# Substitutions in an antibody Fv against a DUF4402 domain-containing protein

The target was a DUF4402 domain-containing protein from Gammaproteobacteria.

Target sequence: MSIQFSSGLRDHLLISGSFKSALDGGVIRIYAGTMPATANADSSSLTVLCTISLDATGTGLTWGSTVTAGILSKNTAEVWRGLIANTGTATFFRFMAISDTGAASTTDKRVQGTIGLVGADLNFSNVNLVAGDYRVIGSLNVTLPMV

Starting Fv, numbered sequentially along each of VH and VL: VH: QVQLVQSGAEVKKPGSSVKVSCKASGGTLSNHPVSWVRQAPGQGLEWMGWIVASSGAANYAQKFQGRVIITADESSNTAYMELNSLKSEDTAVYYCAKELVKTLGGSEYYTYIGLGIWGQGTMVTVSS VL: DIVLTQTPLSLPVSLGDQASISCRSSQSLLGGNGYSNVHWYLQKPGQSPKLLIYKVSNRFSGVPDRFSGSGSGTDFTLKISRVEAEDLGVYFCSQLQEPDIITFGAGTKLELK

Folding the sequences together gives this model.
Amino acid sequence: MSIQFSSGLRDHLLISGSFKSALDGGVIRIYAGTMPATANADSSSLTVLCTISLDATGTGLTWGSTVTAGILSKNTAEVWRGLIANTGTATFFRFMAISDTGAASTTDKRVQGTIGLVGADLNFSNVNLVAGDYRVIGSLNVTLPMV
Amino acid sequence: QVQLVQSGAEVKKPGSSVKVSCKASGGTLSNHPVSWVRQAPGQGLEWMGWIVASSGAANYAQKFQGRVIITADESSNTAYMELNSLKSEDTAVYYCAKELVKTLGGSEYYTYIGLGIWGQGTMVTVSS
Amino acid sequence: DIVLTQTPLSLPVSLGDQASISCRSSQSLLGGNGYSNVHWYLQKPGQSPKLLIYKVSNRFSGVPDRFSGSGSGTDFTLKISRVEAEDLGVYFCSQLQEPDIITFGAGTKLELK
Repeated sequence: MSIQFSSGLRDHLLISGSFKSALDGGVIRIYAGTMPATANADSSSLTVLCTISLDATGTGLTWGSTVTAGILSKNTAEVWRGLIANTGTATFFRFMAISDTGAASTTDKRVQGTIGLVGADLNFSNVNLVAGDYRVIGSLNVTLPMV
Repeated sequence: QVQLVQSGAEVKKPGSSVKVSCKASGGTLSNHPVSWVRQAPGQGLEWMGWIVASSGAANYAQKFQGRVIITADESSNTAYMELNSLKSEDTAVYYCAKELVKTLGGSEYYTYIGLGIWGQGTMVTVSS
Repeated sequence: DIVLTQTPLSLPVSLGDQASISCRSSQSLLGGNGYSNVHWYLQKPGQSPKLLIYKVSNRFSGVPDRFSGSGSGTDFTLKISRVEAEDLGVYFCSQLQEPDIITFGAGTKLELK
């Protein structure tokens, strides 16, 4: 399964600016339940297990400033982590603005991908999250496909 | 193993500000929080906020937002707490303290087990 | 912010007594079933607070087994099975919840009758 871009993100990339300029300052929300078919679709009724921010402060995350072999990665100077708010099984994530509620939208800028043990867009060693503990995202890479 | 050593006592006038330092030794300030906690004479503990030295990211208790600035200098291994617009009710001992970390799965999954490392405290007296 | 209410505020005891201190949260806390980020500290006169119990029921290193913690949701308890002189001081509960905001209870002074 490939990482998905919302319509708002795709439009930004074509008209306004870069991936980094669209998404810097956002957070990663880790969800339980069925991943919506697209990043435009409503996720606001699904359970958010954990919100990943800069050092779990609520401060938004930044992407790296260097692209290597067509790959953009998380800012390596940052620790992307969150306090787990709800116990549950992580199934997917969204990188989205802090103010984005996850409601259906064709204008919000979002990245959506699967979470799993292996072969997902974001692999965790354990997908069963326990409220009160901390989850770190050590790496996250995006590319625009050549083919 | 990590020890926190704070700057000395201060006497301040109302309306001024104070900046207390907290230097770590026996280890570094890490990518985990250093908290500031105060205690007025005969009173309980009040958490003021915390900082992560590696990123400069900070959180503040609502009571202190707008009056407190918490910073860190990673190169000197020192955290700072500055409290502005001092009032007599800000007379207190100010502590820095660090969370202890328990790893649950490598570096990617962990929990905090409380403020286990405390500085010696810094008395700040605000009097006219 | 989450408010922790400790009772009693003062607890007079004789040495050898059992002591019990309550900490109640204004909201149900994360983790449940003895896993919440509720910690207990002891502060002796003229000293910095010291960690005693972490995550509801876990004794920190060097803490005697006469100390025990329990609770879940909104209600948490610290018990001392037989109070000794070195146990006198002020006990604080704390919690840690999103966005990593710590709050303390007002404290319970354990003192001789």

All structures and binding effects were predicted, not measured, and may be mistaken.

## VL Y35G

The predicted outcome of VL Y35G was a gain in binding. This CDR-L1 tyrosine had rested against target V130, whereas glycine made no lasting contact. Elsewhere, VL D100 reached target A56, while VH W50 left target T57 and VH Y112 lost its hydrogen bond to target R81. These changes did not readily explain the gain. The variant became the running best.

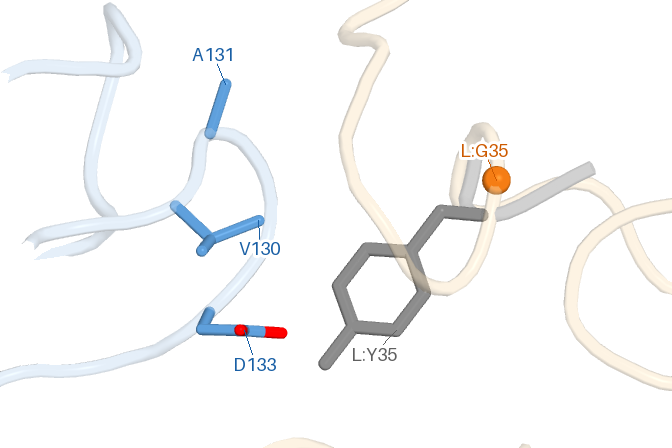
VL Y35G is shown with the old side chain in gray, the new in orange, and target V130, A131 and D133 in blue. Each close-up shows one of several predicted models, with close polar atoms joined by dashes; the text counts only contacts that most of the models share.

## VL G31D and VL Q97T

The computed verdict on VL G31D with VL Q97T was greatly reduced binding. The CDR-L1 glycine had only grazed target A131, and the CDR-L3 glutamine target L83. The variant could not be placed reliably on the target, and this pair alone could not show which substitution was responsible.

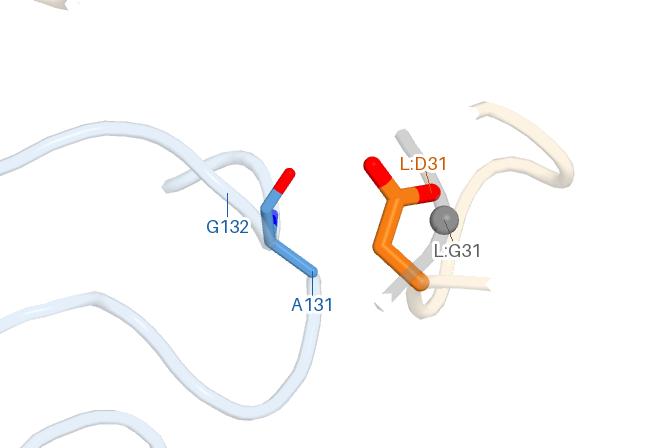
VL G31D is shown with target A131 and G132.

## VL G31D

Alone, VL G31D rendered the modelled binder far less sticky, again without a dependable pose. It was therefore sufficient for a large loss. Perhaps the loop ran too close to target A131 to accommodate a charged side chain. Glycine stayed.

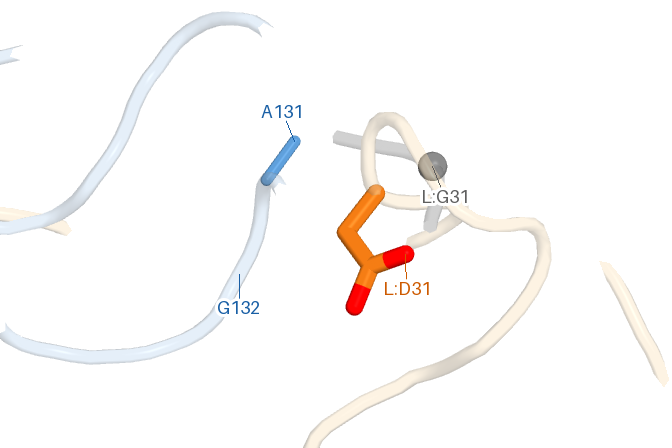
VL G31D is shown beside target A131 and G132.

## VH S30G, VH V52I and VH G106S

With VH S30G, V52I and G106S, the predicted complex seemed more tightly bound. VH position 30 made no stable contact either way, and VH I52 in CDR-H2 lay against target D55 as valine had. In CDR-H3, VH S106 added a hydrogen bond to target S125, and nearby VH E108 gained one to the target G138 backbone. The new hydroxyl plausibly helped, but no substitution was isolated. All three were carried forward.

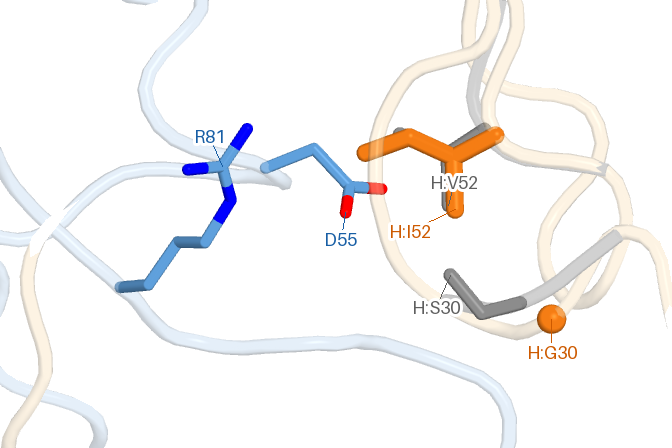
VH V52I and S30G are shown with target D55 and R81.

## VL G31D on the updated background

VL G31D, placed in the new running best, shifted predicted binding very unfavorably. Here the glycine had formed a backbone hydrogen bond with target G132. Aspartate lost it and merely brushed target A131, while VL N33 and N37 lost hydrogen bonds to target D133 and G132, respectively. The added side chain apparently disturbed the fit of CDR-L1 beyond its own position.

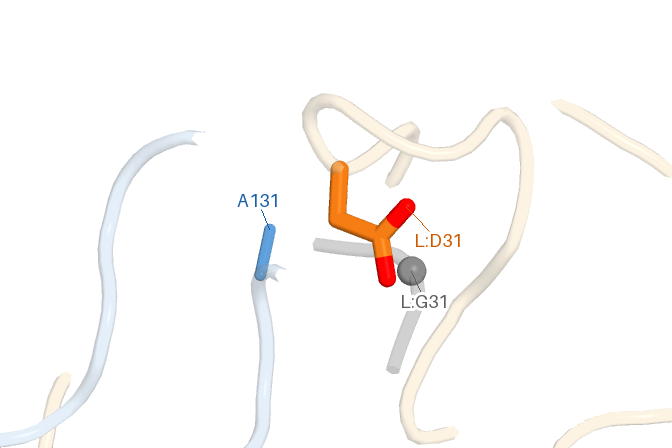
VL G31D is shown with target A131.

## VH S106T and VH T111Y

Following VH S106T and T111Y, predicted affinity fell sharply relative to the running best. The serine had hydrogen-bonded to target S125 and the threonine to target D133. No trustworthy pose emerged. Tyrosine may have been too bulky for the threonine's site, but the two effects were not separated.

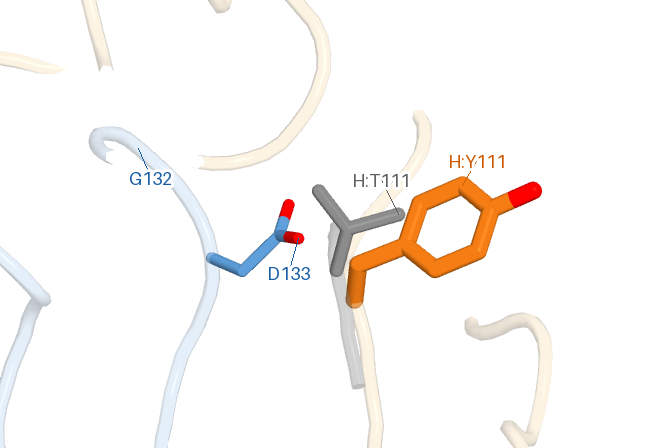
VH T111Y is overlaid on the earlier design's pose, with target G132 and D133.

## VH Y109R

The modelled outcome of VH Y109R was a loss of binding. This CDR-H3 tyrosine had nestled against target I84, L129, D133 and R135, hydrogen-bonding to D133 and the V130 backbone. Arginine instead lay against target N126 and R135, bringing positive charges together. Both repulsion and the missing tyrosine contacts probably contributed.

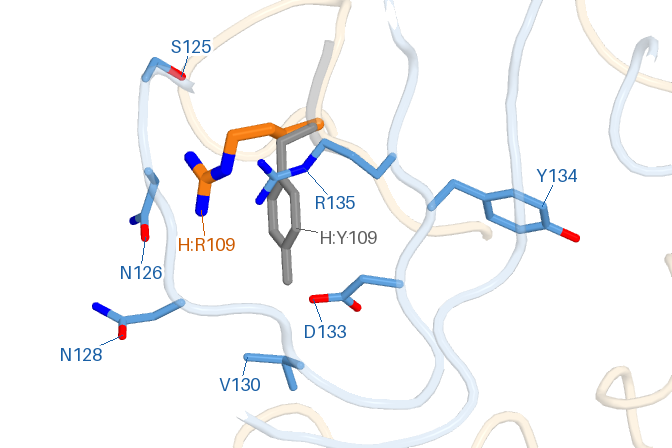
VH Y109R is shown with target residues including N126, V130, D133 and R135.

## VL Q97T

The verdict on VL Q97T was essentially unchanged predicted binding. Glutamine had skimmed target L83, and threonine made no persistent contact, so little seemed at stake here. This supported VL G31D as the cause of the earlier paired loss, although the background differed. The running best kept glutamine.

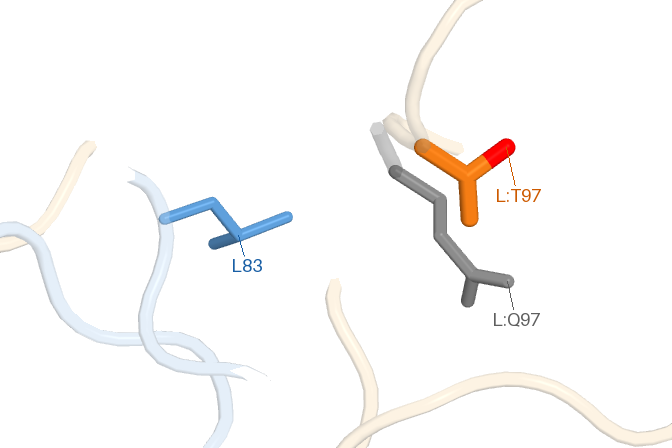
VL Q97T is shown with target L83.

## VH T111N and VL G31L

Together, VH T111N and VL G31L made the binder much less sticky in the prediction. The threonine had hydrogen-bonded to target D133, and the glycine to the target G132 backbone. The new pose was too uncertain to interpret. Crowding by leucine would fit the aspartate results at VL position 31, but asparagine could also have contributed.

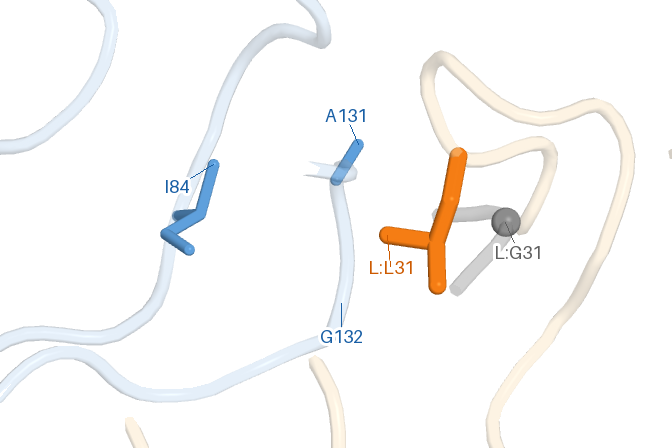
VL G31L is overlaid on the earlier design's pose, with target I84, A131 and G132.

## VH A57D

With VH A57D, the computed complex seemed far more loosely bound. This CDR-H2 alanine had sat against target D55. No reliable pose was found for the variant, but repulsion between neighboring carboxylates was a reasonable inference.

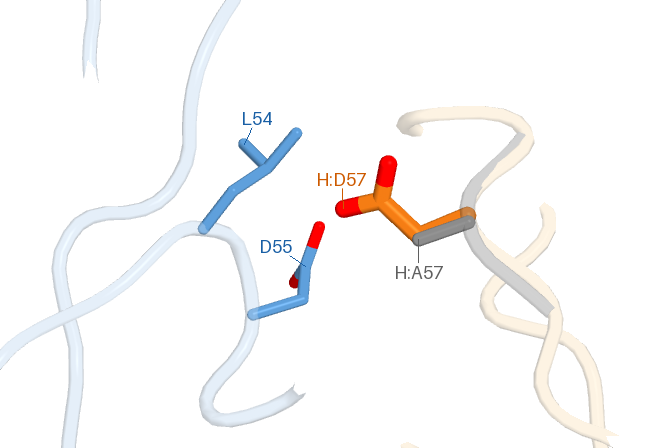
VH A57D is overlaid on the earlier design's pose, with target L54 and D55.

## VH S107G, VH Y109K and VL N37R

Introducing VH S107G, VH Y109K and VL N37R into the running best shifted predicted binding steeply downward. The serine had only glanced off target V136, but the tyrosine had made extensive contacts and the asparagine had hydrogen-bonded to the target G132 backbone. Lysine may have repeated arginine's charge conflict with target R135, though without a credible pose or separate tests the cause remained open.

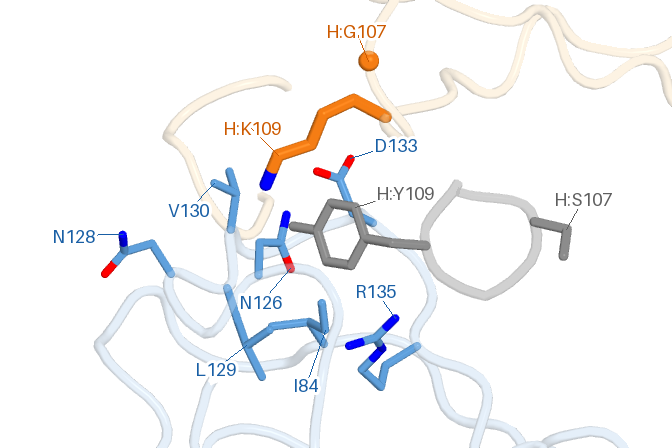
VH Y109K and S107G are overlaid on the earlier design's pose, with target residues including I84, L129, D133 and R135.

## VH Y112F

Predicted affinity decreased greatly following VH Y112F. Phenylalanine preserved the packing against target Y134 but lacked the hydroxyl that hydrogen-bonded to target R81 in the running best. That suggested a role for the hydroxyl. However, the same bond had disappeared in the favorable VL Y35G variant, so its loss did not fully explain the drop.

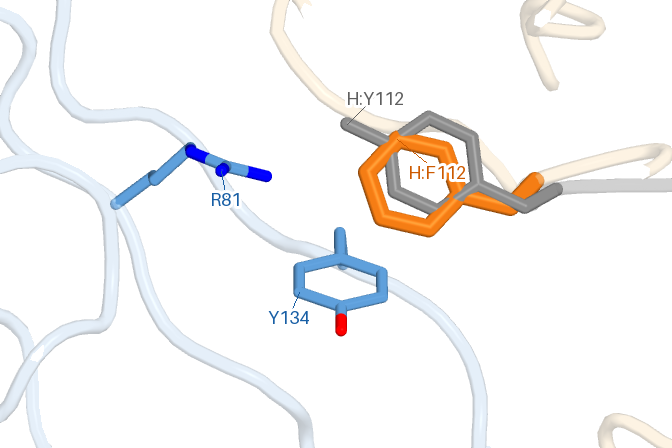
VH Y112F is shown with target R81 and Y134.

## VH Y110I

The outcome of VH Y110I was a large loss of predicted binding, with no convincing pose. Tyrosine had hydrogen-bonded to target R81, paired with the target Y134 backbone, and covered target Y134 and V136. A shorter, branched side chain without a hydroxyl probably could not replace the flat ring on these strands.

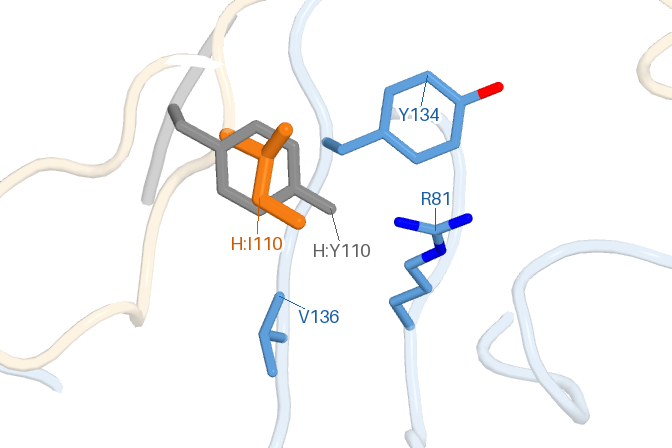
VH Y110I is shown with target R81, Y134 and V136.

## VH T103Y

The computed verdict on VH T103Y was improved binding. Neither residue at this CDR-H3 position steadily touched the target, so any benefit was presumably indirect. VL K55 gained a salt bridge to target D133 and VL P99 met target T57, although some hydrogen bonds vanished, including that between VH Y112 and target R81. The variant became the running best.

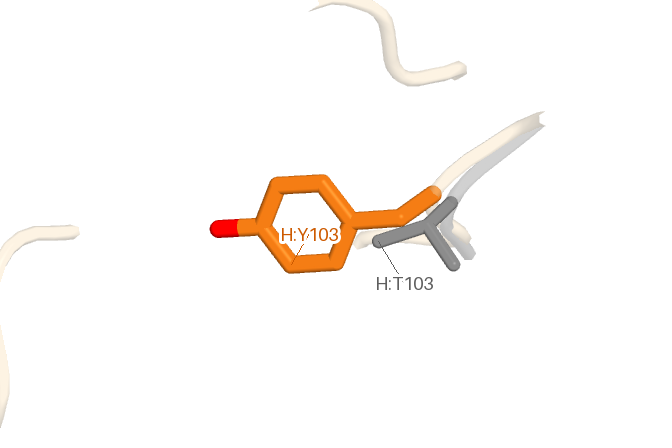
VH T103Y is shown, with no target residue near enough to draw.

## VH S55E, VH Y110F and VL D100L

VH S55E, VH Y110F and VL D100L left the modelled binder less sticky. Where serine had lightly touched target D55, glutamate reached target E78 and V79 but brought a like charge near D55. Phenylalanine retained tyrosine's packing and backbone pairing but lost its hydrogen bond to target R81. Leucine traded aspartate's salt bridge with target R81 and hydrogen bond to target Y134 for packing against that ring. Any of these could have contributed, and none was kept.

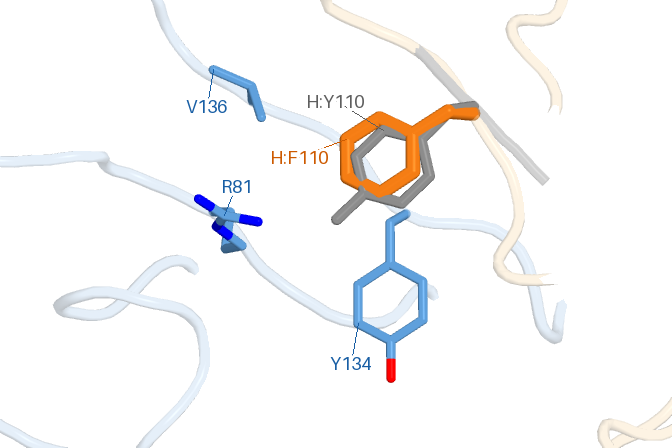
VH Y110F is shown with target R81, Y134 and V136.

## VL G34R and VL D100I

With VL G34R and D100I, the predicted complex seemed more tightly bound. Glycine had scarcely reached target V130 and A131, whereas arginine lay along V130 and formed a salt bridge with target D133. Isoleucine gave up aspartate's polar contacts to rest against target Y134, while VH N31 and H32 picked up hydrogen bonds to target R81. Charge pairing and nonpolar packing were both plausible benefits, though neither was isolated. Both substitutions were kept.

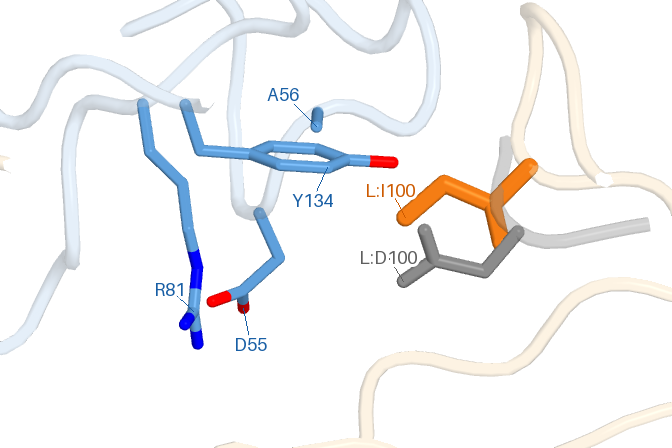
VL D100I is shown with target D55, A56, R81 and Y134.

## The overall best design

The best design carried VH S30G, V52I, T103Y and G106S with VL G34R, Y35G and D100I. It was predicted to bind far better than the start, with a confidently modelled interface.

Final sequence: VH: QVQLVQSGAEVKKPGSSVKVSCKASGGTLGNHPVSWVRQAPGQGLEWMGWIIASSGAANYAQKFQGRVIITADESSNTAYMELNSLKSEDTAVYYCAKELVKYLGSSEYYTYIGLGIWGQGTMVTVSS VL: DIVLTQTPLSLPVSLGDQASISCRSSQSLLGGNRGSNVHWYLQKPGQSPKLLIYKVSNRFSGVPDRFSGSGSGTDFTLKISRVEAEDLGVYFCSQLQEPIIITFGAGTKLELK

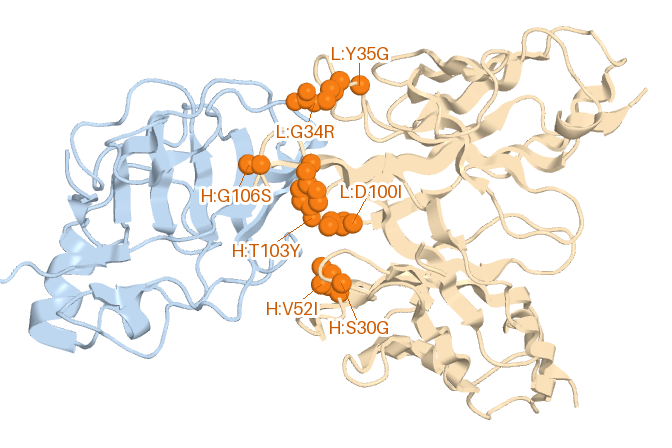
The whole complex is shown with the target in pale blue, the binder in pale orange, and side chains that differ from the start as orange spheres.

## What the predictions favored

CDR-H3 carried much of the interface, along target residues 132 to 136 and beside target R81. The predictions favored tyrosines at VH 109, 110 and 112, each offering a ring for packing and a hydroxyl for hydrogen bonding. The best design also had small hydroxyl side chains at VH 106 and 111, facing target S125 and D133, though neither position was tested alone.

In CDR-L1, glycine was favored at VL 31 and 35, with VL N37 hydrogen-bonding to the target backbone. Arginine at VL 34 near target D133 and isoleucine at VL 100 against target Y134 were favored as a pair. Tyrosine at VH 103 was favored despite having no steady contact.

The predictions argued against aspartate at VL 31, negative charge at VH 57 beside target D55, positive charge at VH 109 beside target R135, and removing the ring at VH 110 or the hydroxyl at VH 112.